Client: The target is the archaeal signal recognition particle 19 kDa protein.

Target sequence: MVRTRADHIVLWPSYFDTRKSRSEGRRTPKNQSIESPSAEEVHKAVKRLGFKATIDPSKSHPNAWWEKEGLVRVEKTISKAELISRVAAELKSTEGNRKLQ

Starting minibinder: MDIIEEFKIKANYLLKQVEEAHKNGESLDYLEDKQADLADDVYDFYYLNEDELSKKEKRRFFKIFRILRKIFDIINQ

Modelled complex:
């Protein structure tokens, strides 16, 4: 029995990172990924797309526990797969305006 | 069925598959996909429900994280 139905989606910056393997957490093809996205950049992309989201900068993806990459919690209105695709496209479209941290 | 126990069973089964494939010199590519999918499911559940999990339940998840890390280490040797 599922204990709780999730009404939010968790996004890790690693989902969108050209430097990460699939096992390290990447969820997008490398040609639809950017180098070293931050949780802040993901959060901004989600908000520009019109979704309600919160950021938790203190969390670490378990595959990279030594990094505090942060996570973004997005109110679920579409599937996680569709959200990942849209966020990837948004990050890619604004890639030229970013500053790496 | 208890979802945490289900995750543990899946993680242990995948670890066995990865250990056998590694031992036999077989490709780990499709197991990498399985590891990534399972890890996503486990991490999603944990971080979406973290505030509602008891201390005992969190400890059960940390054991599963350790299994997932062992799988990760073998795949990324």
């Amino acid at each position: 029995m599922v204990r709780t139905r999730a009404d939010h989606i968790v996004l890790w910056p690693s989902y969108f990172d050209t430097r990460k393997s699939r096992s390290e957490g990447r969820r997008t093809p490398k040609n639809q990924s950017i180098e070293s996205p931050s949780a802040e950049e993901v959060h901004k992309a989600v908000k520009r797309l019109g979704f309600k989201a919160t950021i938790d900068p203190s969390k670490s993806h378990p595959n990279a526990w030594w990094e505090k990459e942060g996570l973004v919690r997005v109110e679920k209105t579409i599937s996680k797969a569709e959200l990942i695709s849209r966020v990837a496209a948004e990050l890619k479209s604004t890639e030229g305006n970013r500053k790496l941290q | 069925m208890d979802i945490i126990e289900e995750f543990k069973i899946k993680a242990n089964y995948l670890l066995k598959q990865v250990e056998e494939a590694h031992k036999n010199g077989e490709s780990l590519d499709y197991l990498e996909d399985k590891q990534a999918d399972l890890a996503d499911d486990v991490y999603d559940f944990y971080y979406l429900n973290e505030d509602e999990l008891s201390k005992k339940e969190k400890r059960r998840f940390f054991k599963i994280f350790r299994i997932l890390r062992k799988i990760f280490d073998i795949i990324n040797q």

Consultant: Nothing here is measured; every structure and every effect on binding is a computed prediction.

Client: Might the binder's Y47P variant be expected to bind the target more poorly?

Consultant: Yes, poorer binding is expected. Tyr47, in the binder's second helix, rests against target Trp12, Lys59, Pro62 and Leu71 and hydrogen-bonds to the Ser60 backbone. With proline, the binder has no reliable placement. Proline removes the large side chain and probably distorts the helix too.

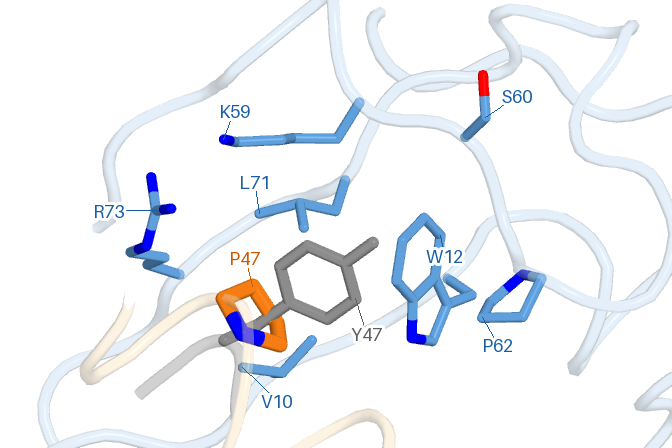
Y47P near target Trp12, Lys59, Ser60 and Pro62, with the old side chain gray, the new one orange and target residues blue. Throughout, dashed lines are the polar contacts of just the one model drawn; the text counts only contacts that most of the models share.

Client: Give me a call on Y47I: keep, cut, or indifferent?

Consultant: Keep; predicted binding improves, and this becomes the incumbent. Isoleucine holds on to target Trp12 and Pro62 but gives up tyrosine's other contacts. Binder Phe65 now reaches target Pro62, while binder Tyr43 and Asn49 lose hydrogen bonds. A compact hydrophobic side chain may simply seat better on this nonpolar patch.

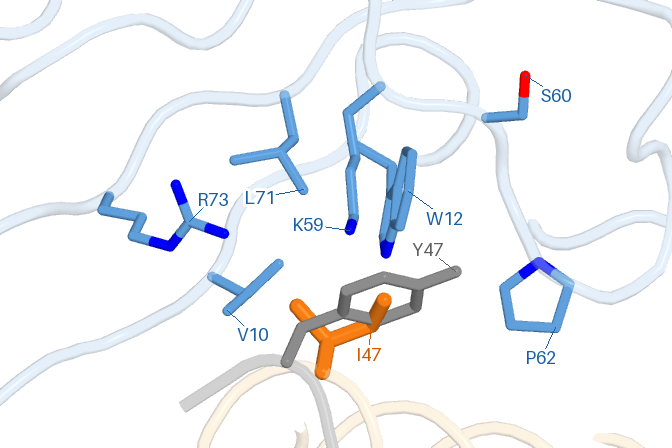
Y47I near target Val10, Trp12, Pro62 and Leu71.

Client: After Q35Y, is the binder predicted to attach better than before?

Consultant: Yes, it should attach better, so Tyr35 joins Ile47 in the incumbent. Both glutamine and tyrosine lie against target Ser23 from the second helix. The ring may offer a broader, less flexible surface, but the unchanged contact does not explain the gain.

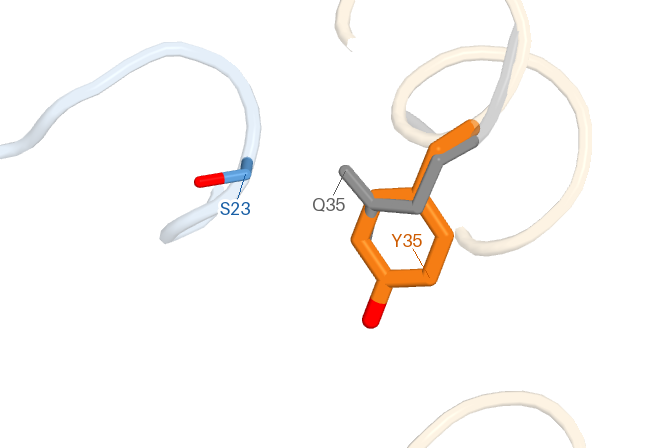
Q35Y beside target Ser23.

Client: True or false: L48D, E50A and E52D together strengthen predicted binding.

Consultant: False; predicted binding gets much weaker. Binder Leu48 sits against target His8 and Val10, whereas aspartate only grazes Val10. Ala50 loses the salt bridge to target Lys59, and Asp52 loses a faint touch on target Thr4. Sacrificing both hydrophobic contact and a charge pair is plausibly costly, though their shares cannot be separated.

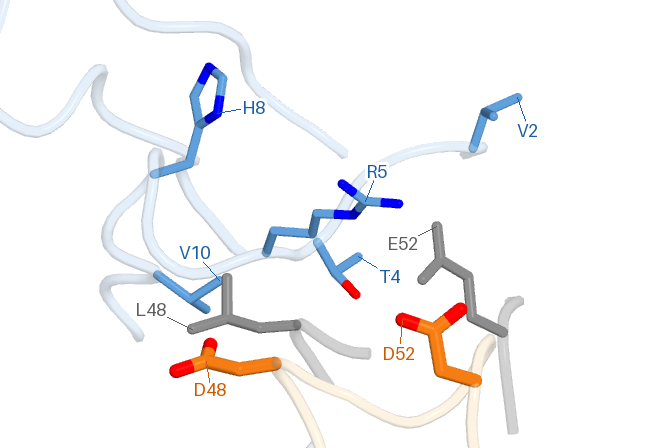
L48D and E52D near target Thr4, His8 and Val10.

Client: Might the variant with E32Y, F65Y and N76H be expected to bind more poorly?

Consultant: Yes, far poorer binding is expected, with no dependable docked arrangement. In the incumbent, Glu32 lies against target Arg22 and hydrogen-bonds to the side chain and backbone of Ser23. From the binder's third helix, Asn76 also bonds to that serine, and Phe65 meets target Pro62. Bulkier rings may upset the polar contacts around the serine, but no single substitution can be blamed.

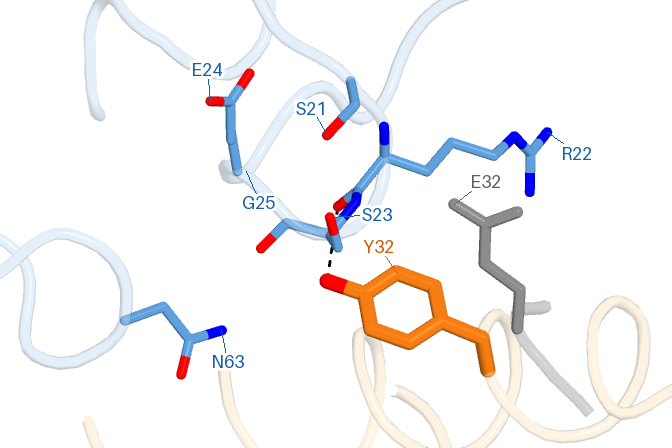
E32Y near target Arg22, Ser23 and Glu24.

Client: What is your call on F45Y, I47Y and F72Y together: keep, cut, or indifferent?

Consultant: Cut; predicted binding worsens sharply. Tyr47 recovers its original contacts, replacing an isoleucine that in the incumbent also reaches target Val10. Tyr45 merely brushes target Thr4, and Tyr72 adds target Asn63 to phenylalanine's contacts with Ser23 and Glu24. Binder Tyr35 and Tyr43 even gain hydrogen bonds to that asparagine. Undoing Y47I probably contributes, but the added contacts do not account for so large a drop.

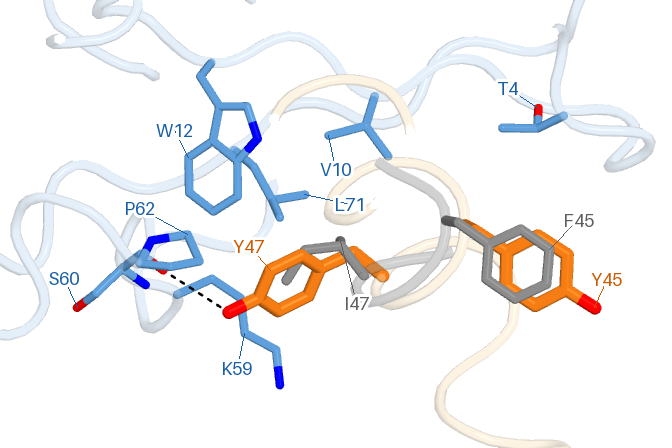
I47Y and F45Y near target Thr4, Val10, Trp12 and Pro62.

Client: With D40T, Y43W and N49S, should the binder attach better than before?

Consultant: No, it is predicted to attach far less well. Binder Asp40 forms salt bridges with target Arg27 and Lys80 and a hydrogen bond with Tyr15; threonine keeps only an uncharged contact with Arg27. Trp43 covers target His61, Pro62 and Asn63 as tyrosine does, and position 49 stays marginal. The missing negative charge is the likeliest cause, although it is not isolated here.

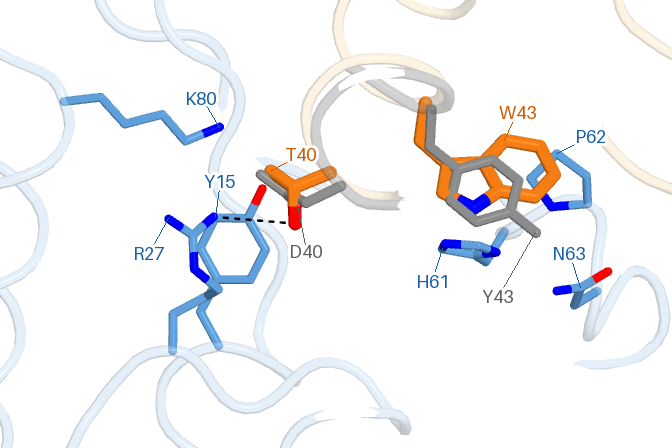
D40T and Y43W near target Tyr15, Arg27, Pro62 and Lys80.

Client: True or false: A39K strengthens predicted binding.

Consultant: False; predicted binding gets weaker. Binder Ala39 has no lasting target contact, and lysine adds a hydrogen bond to the backbone of target Ser23. However, binder Tyr43 loses target Asn63, and binder Ile47 loses target Val10 and Pro62. The long side chain seems to nudge the helix out of its seat.

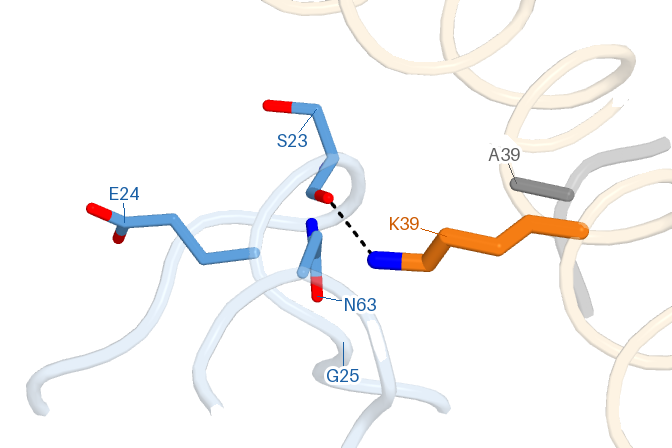
A39K near target Ser23, Glu24 and Asn63.

Client: Would you expect poorer binding from D40I, D44R and E50K together?

Consultant: Yes, much poorer binding is expected, and no convincing complex emerges. In the incumbent, Asp40 pairs with target Arg27 and Lys80, Asp44 with Lys80, and Glu50 with Lys59. The variant removes these acids and turns positive charges toward an already positive surface, which probably adds repulsion to the lost attraction.

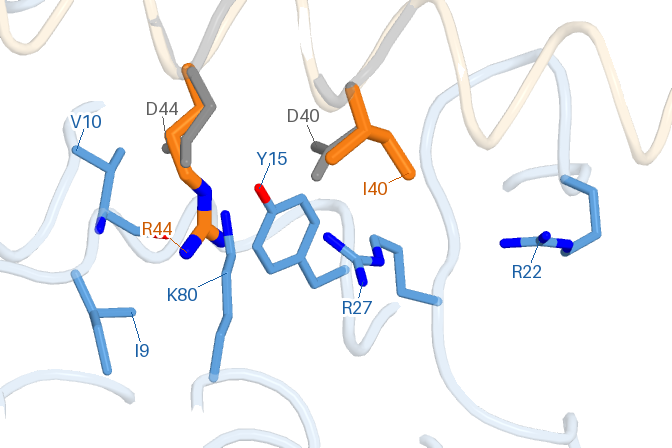
D40I and D44R near target Tyr15, Arg27 and Lys80, with the variant laid onto the earlier design's pose.

Client: Give me a call on Y30I, D44S and I71Q: keep, cut, or indifferent?

Consultant: Keep; predicted binding improves, and all three enter the incumbent. Ser44 replaces the salt bridge to target Lys80 with a hydrogen bond, and binder Asn49 settles against target Thr4. Binder positions 30 and 71 make no sustained target contact before or after. The contacts do not reveal which substitution helps, but a charge at 44 is evidently dispensable in this setting.

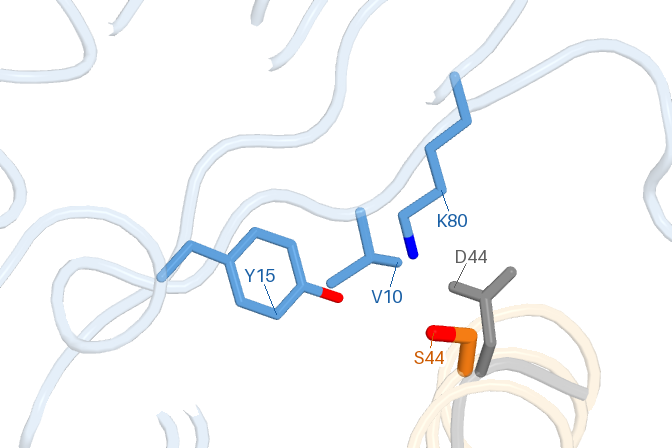
D44S near target Val10, Tyr15 and Lys80.

Client: After S44D, L48F and E50H, is the binder predicted to attach better?

Consultant: No, it should attach much less well. Asp44 restores the salt bridge to target Lys80, but His50 loses the one to Lys59. Phe48 meets target Ala6 instead of leucine's partners Arg5, His8 and Val10, and binder Asn49 and Phe65 lose contacts too. The ring may fit the leucine's site badly, though the substitutions are not separable.

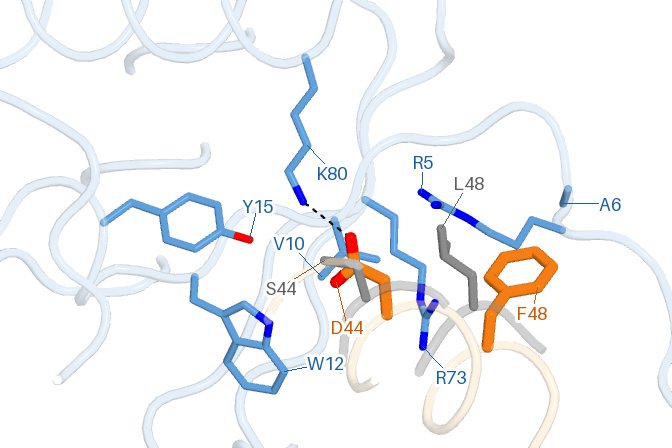
L48F and S44D near target Arg5, Ala6, Val10 and Lys80.

Client: True or false: A39K strengthens predicted binding in the present incumbent.

Consultant: False; predicted binding gets far weaker. Lysine again reaches the target's Ser23 backbone, which alanine does not, and binder Ile47 again leaves target Pro62. Binder Asn49 also loses target Arg5. In both backgrounds, the added hydrogen bond appears to come at the expense of fit farther along the helix.

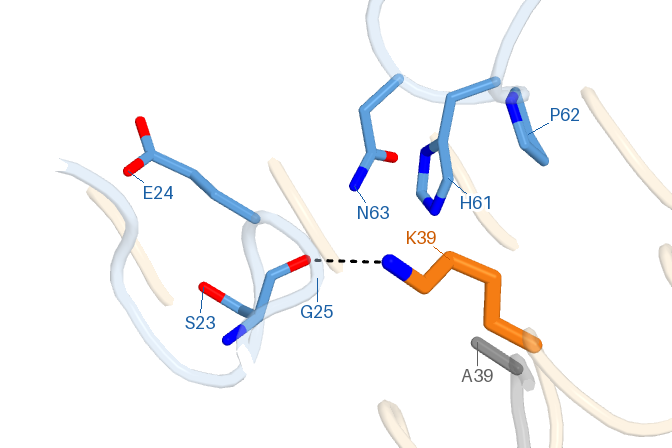
A39K near target Ser23, Glu24, Pro62 and Asn63.

Client: Might the E50Q variant be expected to bind more poorly?

Consultant: Yes, poorer binding is expected. Glutamine is about the size of glutamate and still reaches target Lys59, but through a hydrogen bond instead of a salt bridge. Since little else changes, the negative charge itself seems to matter at binder position 50.

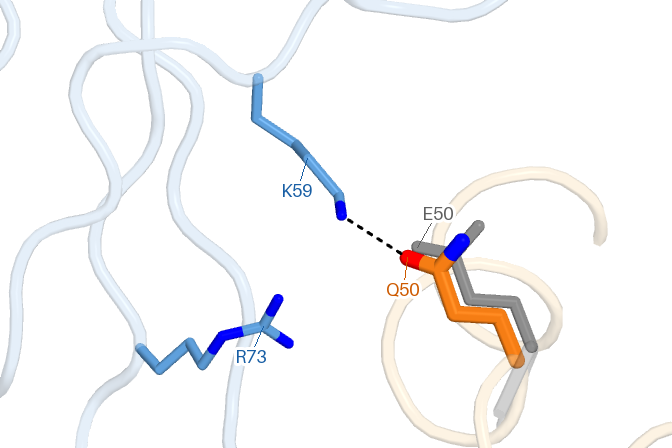
E50Q near target Lys59 and Arg73.

Client: Keep, cut, or indifferent on D40Q, L48S and E57L together?

Consultant: Cut; predicted binding worsens greatly, and the binder's position on the target becomes uncertain. Gln40 lacks the charge that pairs with target Arg27 and Lys80, while Ser48 lacks leucine's nonpolar bulk for His8 and Val10. The substitution at 57, in the third helix, replaces a glutamate lying against target Val2. Weakening separate anchors at once may be too much.

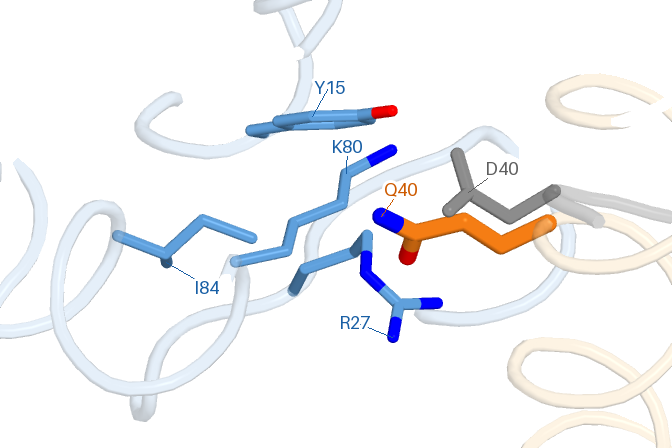
D40Q near target Tyr15, Arg27 and Lys80, with the variant laid onto the earlier design's pose.

Client: After F72A, should the binder attach better than before?

Consultant: No, it is predicted to attach far less well. From the binder's third helix, Phe72 leans on target Ser23 and Glu24, whereas alanine scarcely reaches Ser23. Binder Glu32 also loses a hydrogen bond to that serine, and binder Asn49 loses target Thr4. The ring probably both covers this spot and steadies neighbouring contacts.

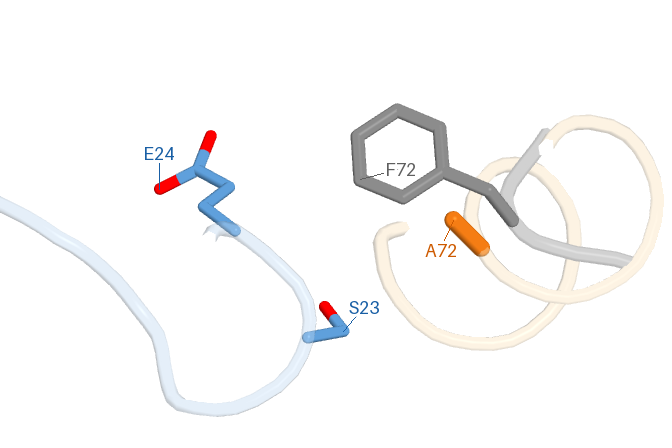
F72A beside target Ser23 and Glu24.

Client: True or false: L48N strengthens predicted binding.

Consultant: False; predicted binding gets weaker. Asparagine hydrogen-bonds to the backbone of target His8 but gives up leucine's close fit against Arg5, His8 and Val10. Binder Asn49 loses target Arg5 as well. The polar bond apparently cannot repay the lost hydrophobic contact.

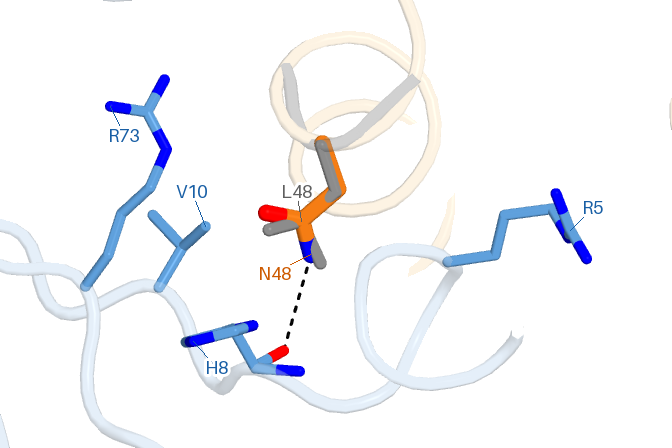
L48N near target Arg5, His8 and Val10.

Client: Is the D40A variant expected to bind more poorly?

Consultant: Yes, far poorer binding is expected. Alanine only skims target Tyr15, Arg27 and Lys80, without aspartate's hydrogen bond or salt bridges, and binder Ile47 slips off target Pro62. This substitution isolates position 40, supporting the idea that losing the aspartate also hurts the combined variants.

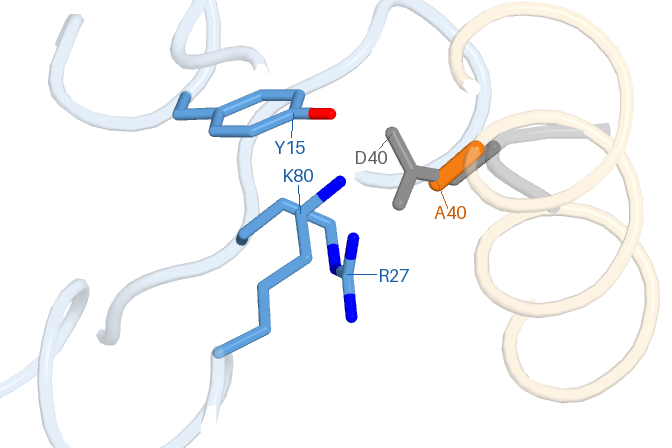
D40A near target Tyr15, Arg27 and Lys80.

Client: Give me a call on K63R: keep, cut, or indifferent?

Consultant: Indifferent; predicted binding is essentially flat, so the incumbent keeps Lys63. Neither side chain holds a target contact from this spot in the third helix, and the charge is preserved. Binder Asn49 loses target Arg5 with no evident cost.

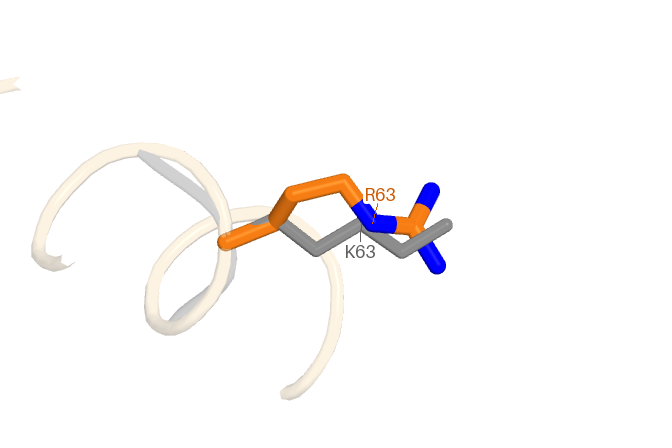
K63R, with no target residue close enough to be drawn.

Client: After D40R, is the binder predicted to attach better?

Consultant: No, it should attach much less well, and no trustworthy placement is found. Aspartate complements target Arg27 and Lys80 and accepts a hydrogen bond from Tyr15. Arginine brings a long, positive side chain to the same place, probably causing both repulsion and crowding.

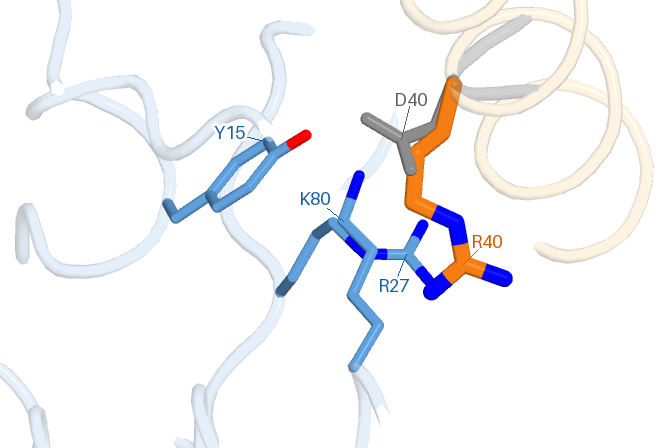
D40R near target Tyr15, Arg27 and Lys80, with the variant laid onto the earlier design's pose.

Client: Which design comes out best overall?

Consultant: The one carrying Y30I, Q35Y, D44S, Y47I and I71Q. It is predicted to bind far better than the starting design, and its interface is modelled with confidence.

Its sequence is: MDIIEEFKIKANYLLKQVEEAHKNGESLDILEDKYADLADDVYSFYILNEDELSKKEKRRFFKIFRILRKQFDIINQ

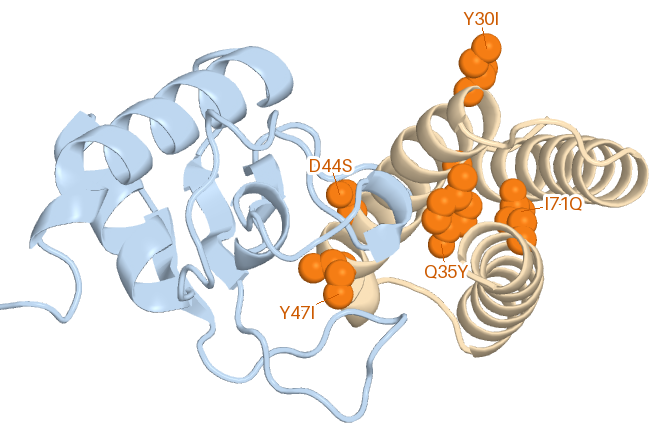
The whole final complex, with the target pale blue, the binder pale orange and side chains that differ from the start as orange spheres.

Client: What does this target want from a binder?

Consultant: The predictions favor a helix that combines well-placed acids with compact hydrophobic side chains. Binder Asp40 is the clearest anchor, engaging target Tyr15, Arg27 and Lys80; every variant replacing it fares far worse. Glu50 is preferred to its neutral counterpart opposite target Lys59. Not every acid is needed, since serine serves at binder position 44.

On the nonpolar side, they favor Ile47 against target Val10, Trp12 and Pro62, with Leu48 against target Arg5, His8 and Val10. Around target Ser23, they favor the binder's aromatic Tyr35 and Phe72. Binder Glu32 and Asn76 hydrogen-bond there, and binder Tyr43 covers target His61 through Asn63, although their individual importance is untested.

They argue against proline at binder position 47, a polar residue at 48, trimming 72 to alanine, and a positive charge at 40. Position 39 does better as alanine than as lysine. Above all, they discourage gaining a hydrogen bond at the expense of a salt bridge at 40 or 50, or of the close hydrophobic fit at 47 and 48.